Designing an antibody Fv against SsrA-binding protein

The surface covered by the binder was made mostly of loops, with a few strand residues alongside, and it mixed polar side chains with exposed hydrophobic ones. It belonged to SsrA-binding protein from the Microgenomates group. Nothing was measured in a lab: the structures were computed, and each outcome reflected a model's assessment of the interface.

Target sequence: MKLVNDKAKFNYELGERIEAGIVLIGPEVKSAKLGQVDMSNAHVRTQNSKFKGQSELWVVGMQIFPYKHADNTKYDPQRSRKLLLSQKEILAILNQMKQSRRMLVPTAMYTKEGLIKLEIAMARGKKKYEKRESIKKRDAERESRRV

Starting heavy and light chains: VH: DVQLQESGPSLVKPSQTLSLTCSVTGDPDPDSYHSWIRKFPGNRLEYMGFVFSEGVTNYNPSLKSRISITRDTSKNQYYLDLNSVTTEDTATYYCANKGMAYWGQGTLVTVSA VL: DIVLTQSPATLSVTPGNSVSLSCRASQSVNQFLHWYQQKSHESPRLLIKYVSMRMSGIPSRFSGSGSGTDFTLSINSVETEDFGMYFCQQTKGSNWTFGGGTKLEIK

The two are predicted to dock like this:
Amino acid sequence: MKLVNDKAKFNYELGERIEAGIVLIGPEVKSAKLGQVDMSNAHVRTQNSKFKGQSELWVVGMQIFPYKHADNTKYDPQRSRKLLLSQKEILAILNQMKQSRRMLVPTAMYTKEGLIKLEIAMARGKKKYEKRESIKKRDAERESRRV
Amino acid sequence: DVQLQESGPSLVKPSQTLSLTCSVTGDPDPDSYHSWIRKFPGNRLEYMGFVFSEGVTNYNPSLKSRISITRDTSKNQYYLDLNSVTTEDTATYYCANKGMAYWGQGTLVTVSA
Amino acid sequence: DIVLTQSPATLSVTPGNSVSLSCRASQSVNQFLHWYQQKSHESPRLLIKYVSMRMSGIPSRFSGSGSGTDFTLSINSVETEDFGMYFCQQTKGSNWTFGGGTKLEIK
Repeated sequence: MKLVNDKAKFNYELGERIEAGIVLIGPEVKSAKLGQVDMSNAHVRTQNSKFKGQSELWVVGMQIFPYKHADNTKYDPQRSRKLLLSQKEILAILNQMKQSRRMLVPTAMYTKEGLIKLEIAMARGKKKYEKRESIKKRDAERESRRV
Repeated sequence: DVQLQESGPSLVKPSQTLSLTCSVTGDPDPDSYHSWIRKFPGNRLEYMGFVFSEGVTNYNPSLKSRISITRDTSKNQYYLDLNSVTTEDTATYYCANKGMAYWGQGTLVTVSA
Repeated sequence: DIVLTQSPATLSVTPGNSVSLSCRASQSVNQFLHWYQQKSHESPRLLIKYVSMRMSGIPSRFSGSGSGTDFTLSINSVETEDFGMYFCQQTKGSNWTFGGGTKLEIK
């Protein structure tokens, strides 16, 4: 299963893709495998760890639909989820974000060897002109596919 | 136990900028986004946009050329600026957070000469 | 834009009876659909999120169902405190929209 964040490609100029693990609870894994995820308004936030000098990456604003066969009484579909990366990788990302003043967004979610992975990328907002050209390209691609 | 309160002018002249403040008290979810919603005469609701604490925003496309949503995390305040208002922007304005589970009481803003 | 069409616009009911309120989306919103109540001179109150997740403190007589494009809010045995406006909202994608509302009033 692979879920793509098409809105990220439309809204942002995207850089290098980075694969991360993601901390999910069991019901969320089931919902994700059913495609019940929306990443359209999601981004990745940095956070200082409880351990001095360490940082964490968290995806925020991602919705995972509550799995119907689970107890959802206290479940928050929009809860923040910790990303799994080495501290070396996190530090490299943080340095790139600081230097370029770019944000980090999820671009895809997929299964790899039974585990859920989240692909993330550096992102810069597109100008209005760039969005108009992206719309024209996407519409043309959709038209050719229908033929 | 989160409480939100909108504040700002109740009357704005056409072509001016409508500026509102949402003050948040309590222990808000640190990963919550903060939304602005308005209700027009006739009971139509419109989602305006949101901001995360780190400043990442999303705006209703119909407002995108005129809207700015910002924050000051040290004051736990969130701001709406809507430029170039017309009488069609007359509405009750609400702020909300935590998946829109918590709402302010709303503030009526009238746009008239 | 995803348009949410609520019907009926007004629903008159005698307290004690049950009602169903409809929300139809112009395209699939998957299950990212929520219900709000707004009484006169009050702020909206989130009743149900993600189709069927009743918020804490919301009476069990409120329930939601549906998927894709067709959604229903059901109120079993309407009480006098339930009269007011009801709105659906979708949060699929980046442009979140509300339905036009259903007014629930005493018959």

Numbering runs sequentially along each chain, with no antibody scheme. At the start, the heavy chain covered target Asn41, His43, Arg45 and Val60, while the light chain covered target Asp38, Gln63, Phe65 and Pro66. Both reached target Gln78. Each trial was compared with the best design so far, called the working design.

1. With leucine in place of light Asn30, in CDR-L1, predicted affinity was higher. The asparagine had only grazed target Gly35, and the leucine brushed Gly35 and Gln36. Nearby, light Lys92 gained a salt bridge to target Asp38. Such faint contact from the leucine suggested an indirect benefit, perhaps through the way the loops settled. The swap entered the working design.

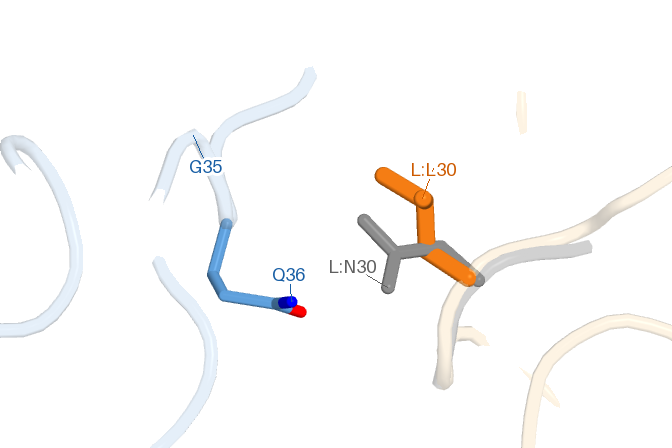
Leucine in place of light Asn30 near target Gly35 and Gln36, with the old side chain gray, the new one orange and target residues blue. In every panel, a dashed line is a polar contact in that particular model; only those that persist from model to model count as bonds in the text.

2. Valine in place of light Tyr50, in CDR-L2, made a far poorer predicted binder. The tyrosine had hydrogen-bonded to target Gln63 and Gln78 and lain against Phe65 and Pro77. With valine, the model could not place the binder reliably. A short side chain with neither ring nor hydroxyl probably could do neither job, so tyrosine stayed.

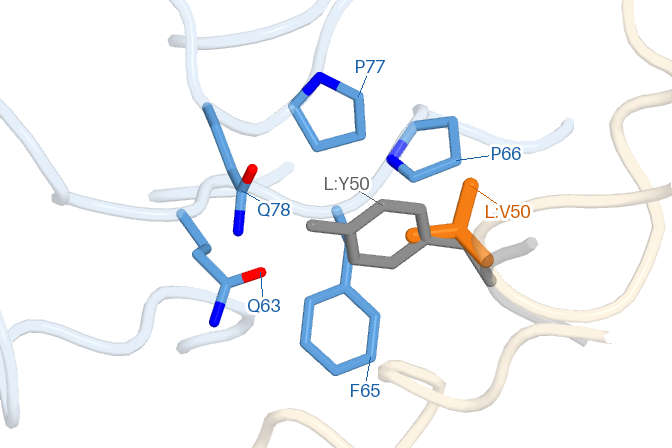
Valine in place of light Tyr50, with target Gln63, Phe65, Pro66, Pro77 and Gln78.

3. Glutamine in place of heavy Phe52, tyrosine in place of heavy Asn58 and serine in place of light Thr91 together lowered predicted affinity sharply. In CDR-H2, Phe52 had covered target His43 and Val60, whereas glutamine hydrogen-bonded to His43 and left Val60. Heavy position 58 still just skimmed target Asn41, and light Ser91 kept the bonds to target Gln63. Heavy Glu54 also lost hold of His43. Reduced hydrophobic cover was a plausible cause, but no swap was isolated, and none was kept.

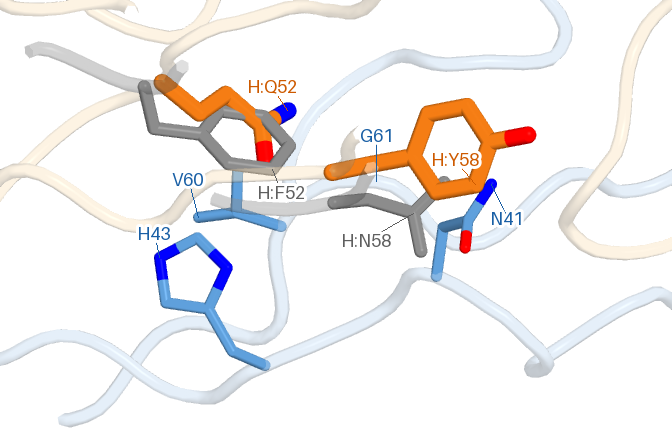
Glutamine in place of heavy Phe52 and tyrosine in place of heavy Asn58, with target Asn41, His43, Val60 and Gly61.

4. Methionine in place of heavy Phe52, proline in place of heavy Glu54 and alanine in place of heavy Val56 were predicted to be harmless as a set, though no help. Methionine left target His43 but rested on Val60 and Gly61. Proline gave up the glutamate's hydrogen bond to His43, and alanine kept contact with His43 while losing target Met103. CDR-H2 seemed fairly tolerant, possibly because Val60 still had a nonpolar neighbor. The working design was unchanged.

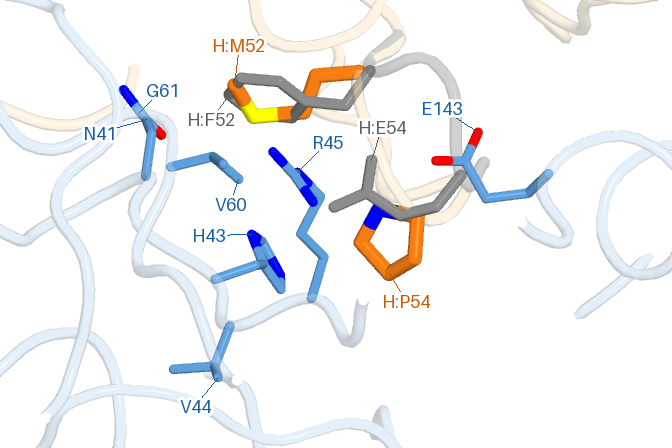
Methionine in place of heavy Phe52 and proline in place of heavy Glu54 near target His43, Arg45, Val60 and Gly61, with the old binder overlaid on the new pose.

5. The swap to leucine in place of light Phe32 made the modelled interface deteriorate badly. This CDR-L1 ring had spanned target Val37, Asp38 and Gln63, while leucine met Asp38 and Phe65. The binder shifted, and hydrogen bonds were lost from light Thr91 to target Gln63 and from light Tyr50 to target Gln78. The flat ring may have kept those neighbors aligned, and it was retained.

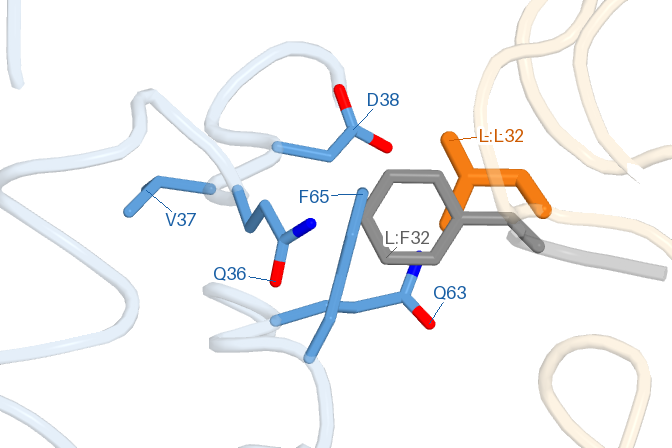
Leucine in place of light Phe32, with target Val37, Asp38, Gln63 and Phe65.

6. With asparagine in place of light Tyr50, the design was much less likely to bind, by the model. No dependable arrangement of the complex emerged. An amide can form hydrogen bonds, but this one was probably too short to bridge target Gln63 and Gln78, and it offered little surface to Phe65 and Pro77. The swap was dropped.

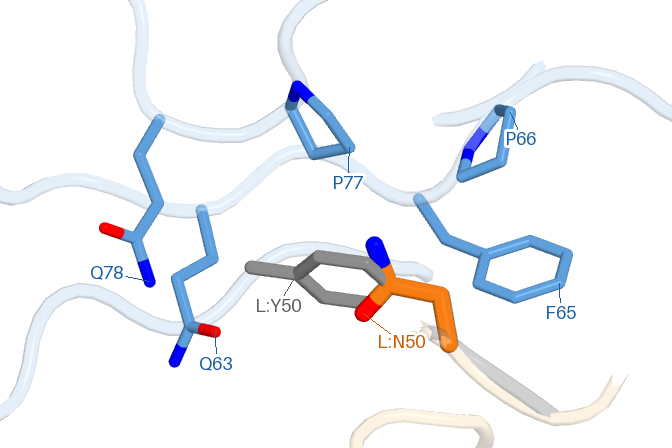
Asparagine in place of light Tyr50, overlaid on the earlier pose with target Gln63, Phe65, Pro66, Pro77 and Gln78.

7. Tyrosine in place of light Ser52, in CDR-L2, gave a better predicted binder. The serine had made no lasting contact. The tyrosine leaned on target Phe65 and Lys68 and hydrogen-bonded to the backbone of Pro66, while heavy Tyr33 picked up a bond to target Gln78. A long ring with a polar tip apparently suited a loop offering both hydrophobic surface and exposed backbone. This became the working design.

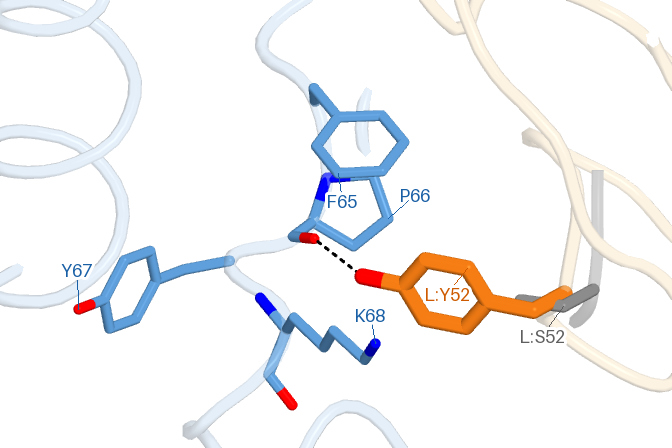
Tyrosine in place of light Ser52, with target Phe65, Pro66, Tyr67 and Lys68.

8. Leucine in place of heavy Phe50, histidine in place of heavy Phe52 and leucine in place of heavy Asn58 were predicted to be very harmful in combination. Phe50 had touched target Asn41, Asn58 had hydrogen-bonded to it, and Phe52 had covered target His43, Val60 and Gly61. The variant's placement was too uncertain to read new contacts. Altering both partners of Asn41 and making position 52 more polar could each have contributed. All were discarded.

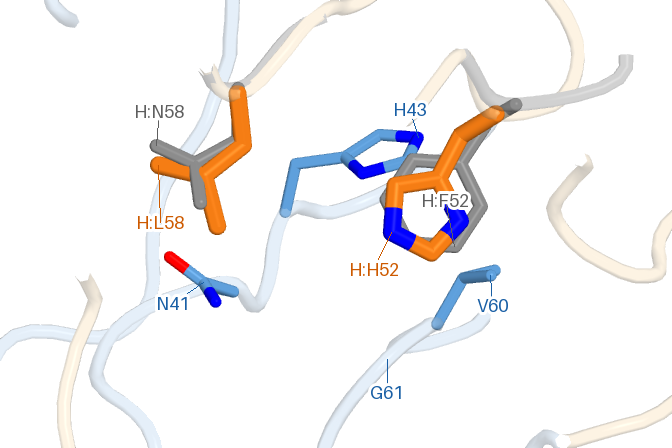
Histidine in place of heavy Phe52 and leucine in place of heavy Asn58, overlaid on the earlier pose with target Asn41, His43, Val60 and Gly61.

9. Putting leucine in place of light Tyr52 left predicted affinity far lower. The model found no trustworthy pose. Leucine lacked the ring that had met target Phe65 and Lys68 and the hydroxyl available to Pro66. Yet serine had been tolerated here without steady contacts, so that loss was not the whole explanation, and the branched side chain may itself have fitted poorly. Tyrosine remained.

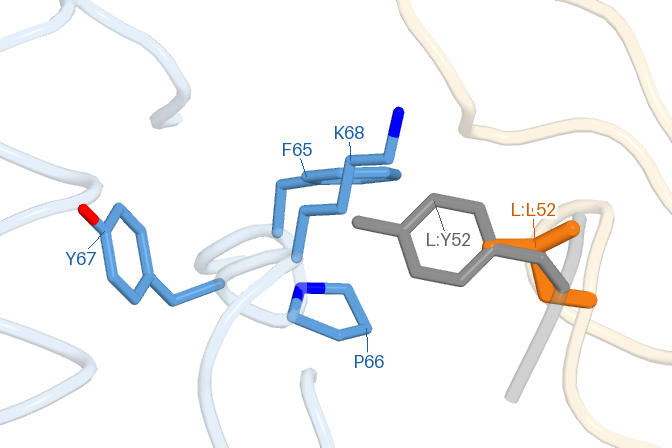
Leucine in place of light Tyr52, with target Phe65, Pro66, Tyr67 and Lys68.

10. Arginine in place of light Lys92, in CDR-L3, left predicted affinity about level. The lysine's salt bridge to target Asp38 gave way to a glancing contact, although the positive charge was preserved. That bridge therefore seemed to contribute little. The working design kept lysine.

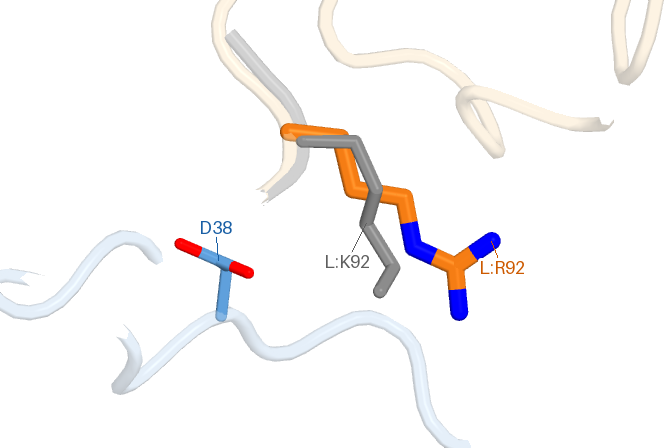
Arginine in place of light Lys92, with target Asp38.

11. With arginine in place of heavy Tyr33, in CDR-H1, the modelled interface deteriorated greatly. The tyrosine had both rested on target Gln78 and hydrogen-bonded to it. Arginine kept a bond there and added one to the backbone of target Gly61, but lost the packing. Heavy Phe52 also slipped off Gly61, and heavy Asn58 no longer lay against target Asn41. Hydrogen bonds apparently could not substitute for the ring's fit, and the swap was rejected.

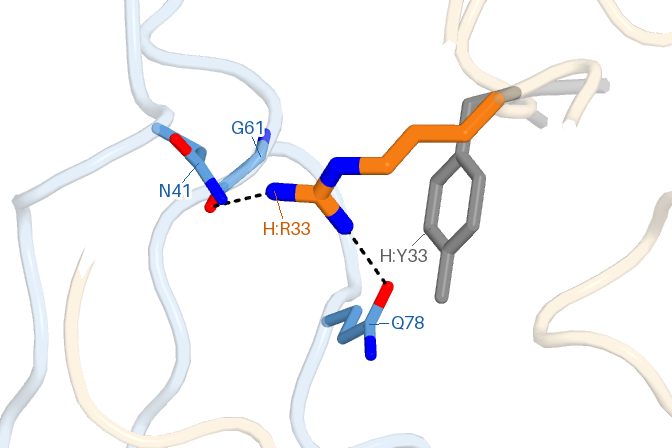
Arginine in place of heavy Tyr33, with target Asn41, Gly61 and Gln78.

12. Glutamate in place of light Gly93 made binding far less likely, by the model. This CDR-L3 glycine had hydrogen-bonded through its backbone to target Asp38, and the variant could not be positioned with any certainty. A side chain may have crowded that close approach, placed negative charge beside the aspartate, or strained the loop. Glycine was kept.

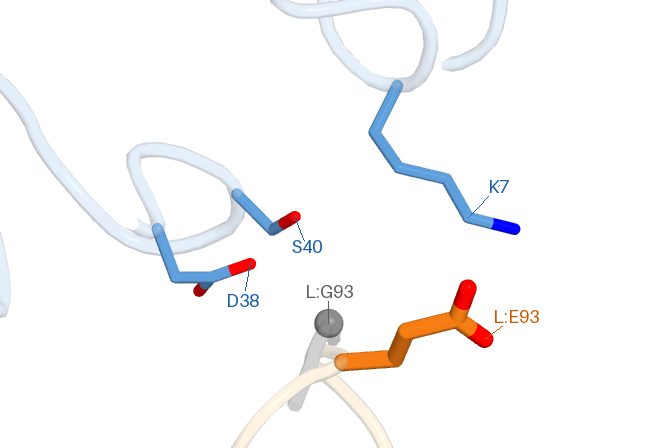
Glutamate in place of light Gly93, overlaid on the earlier pose with target Lys7, Asp38 and Ser40.

13. For tryptophan in place of light Tyr50, predicted affinity was much lower. The tyrosine's bonds to target Gln63 and Gln78 and its fit against Phe65, Pro66 and Pro77 gave way to an unresolved pose. Taken with valine and asparagine, this suggested that the site needed tyrosine's particular shape and hydroxyl, beyond simply an aromatic ring. The working design stood.

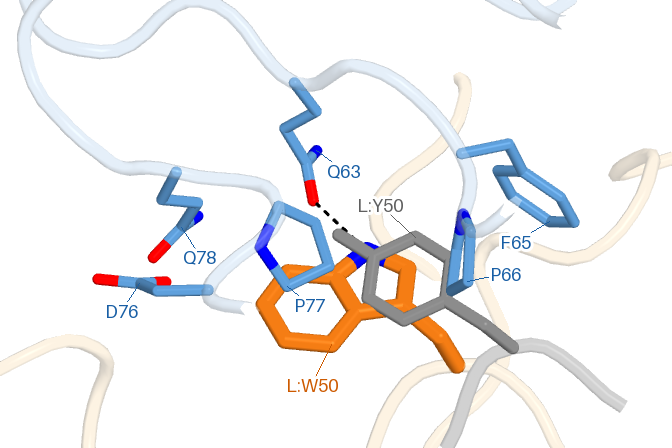
Tryptophan in place of light Tyr50, with target Gln63, Phe65, Pro66, Pro77 and Gln78.

14. Threonine in place of heavy Glu54, in CDR-H2, was predicted to be helpful. Like the glutamate, it hydrogen-bonded to target His43 and sat against it, though it lost close contact with target Arg45. Elsewhere, heavy Asp31 gained contact with target Val60 while heavy Tyr33 lost its bond to target Gln78. These mixed changes did not clearly explain the gain, but negative charge seemed unnecessary here. The swap was carried forward.

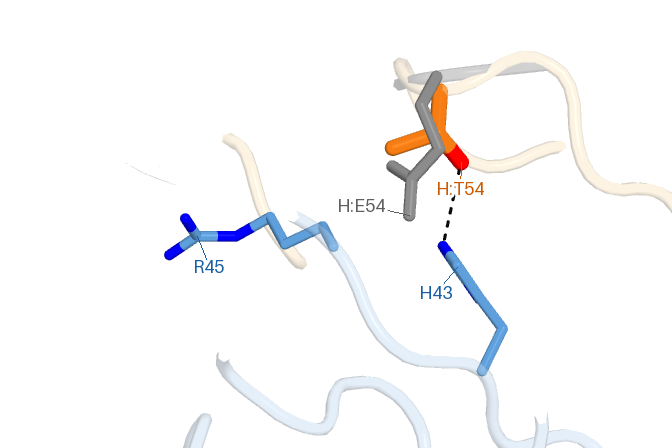
Threonine in place of heavy Glu54 near target His43 and Arg45, with the old binder overlaid on the new pose.

15. Arginine in place of light Lys92, tried in this newer working design, made no real difference to predicted affinity. The lysine by then only skimmed target Asp38, and arginine did the same, consistent with a peripheral position that accepted either. It was not adopted.

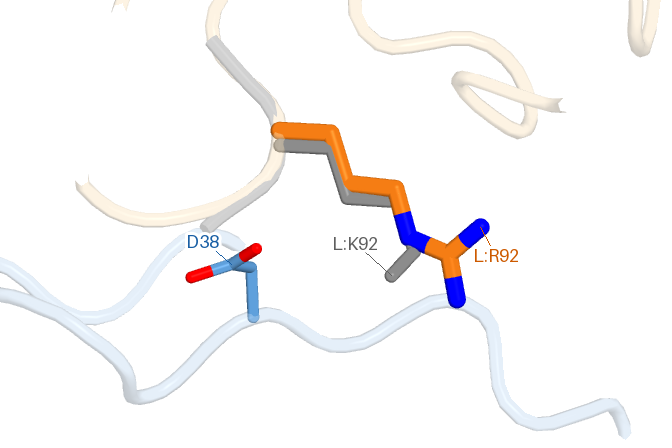
Arginine in place of light Lys92, beside target Asp38.

16. With aspartate in place of heavy His34, glycine in place of light Gln31 and arginine in place of light Lys92, the modelled interface improved. Heavy position 34 had no steady target contact before or after. Light Gly31 merely brushed target Phe65, where glutamine had sat closely, and light position 92 still grazed target Asp38. Meanwhile, heavy Tyr33 settled onto target Gly61 and bonded to its backbone, and heavy Phe52 regained target Val60. Arginine alone had been neutral, hinting at an indirect effect of the other swaps, but neither could be credited separately. All were kept.

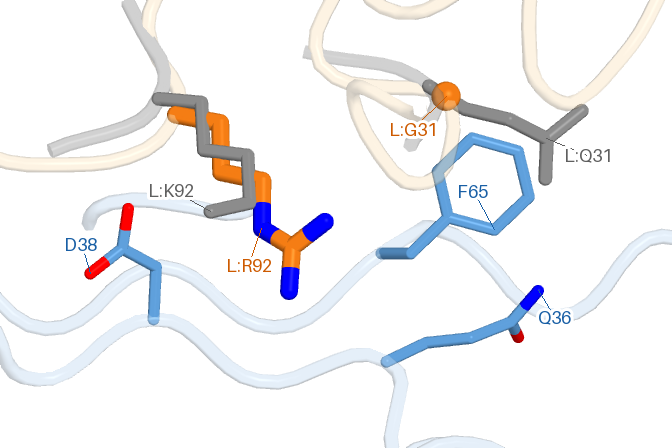
Glycine in place of light Gln31 and arginine in place of light Lys92, with target Gln36, Asp38 and Phe65.

The design from trial 16 was the best overall, a far better predicted binder than the start, with a confidently modelled interface. It carried heavy Asp34 and Thr54, and light Leu30, Gly31, Tyr52 and Arg92.

Final heavy and light chains: VH: DVQLQESGPSLVKPSQTLSLTCSVTGDPDPDSYDSWIRKFPGNRLEYMGFVFSTGVTNYNPSLKSRISITRDTSKNQYYLDLNSVTTEDTATYYCANKGMAYWGQGTLVTVSA VL: DIVLTQSPATLSVTPGNSVSLSCRASQSVLGFLHWYQQKSHESPRLLIKYVYMRMSGIPSRFSGSGSGTDFTLSINSVETEDFGMYFCQQTRGSNWTFGGGTKLEIK

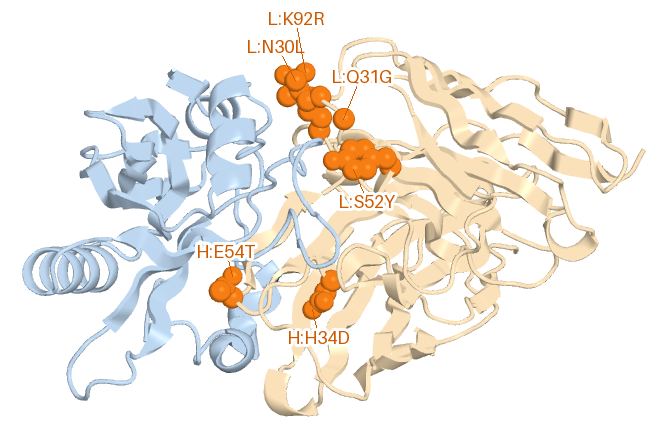
The whole final complex, with the target pale blue, the binder pale orange and side chains that differ from the start as orange spheres.

The predictions favored aromatic side chains at the core of this interface: tyrosine at light 50 between target Gln63 and Gln78, tyrosine at light 52 along target Phe65 to Lys68, phenylalanine at light 32 over target Val37 and Asp38, and tyrosine at heavy 33 by target Gly61 and Gln78. They also favored glycine at light 93, its backbone close to target Asp38, and threonine at heavy 54 against target His43. A hydrophobic residue at heavy 52 seemed preferable over target Val60, though that position was only changed alongside others. Heavy Asp31, paired with target Arg45, and light Thr91, bonded to target Gln63, supplied polar contacts whose individual worth went untested. Light 92 took lysine or arginine equally well. The model argued against trading the core rings for aliphatic, amide or charged side chains, enlarging light Tyr50 to tryptophan, or putting an acidic side chain at light 93.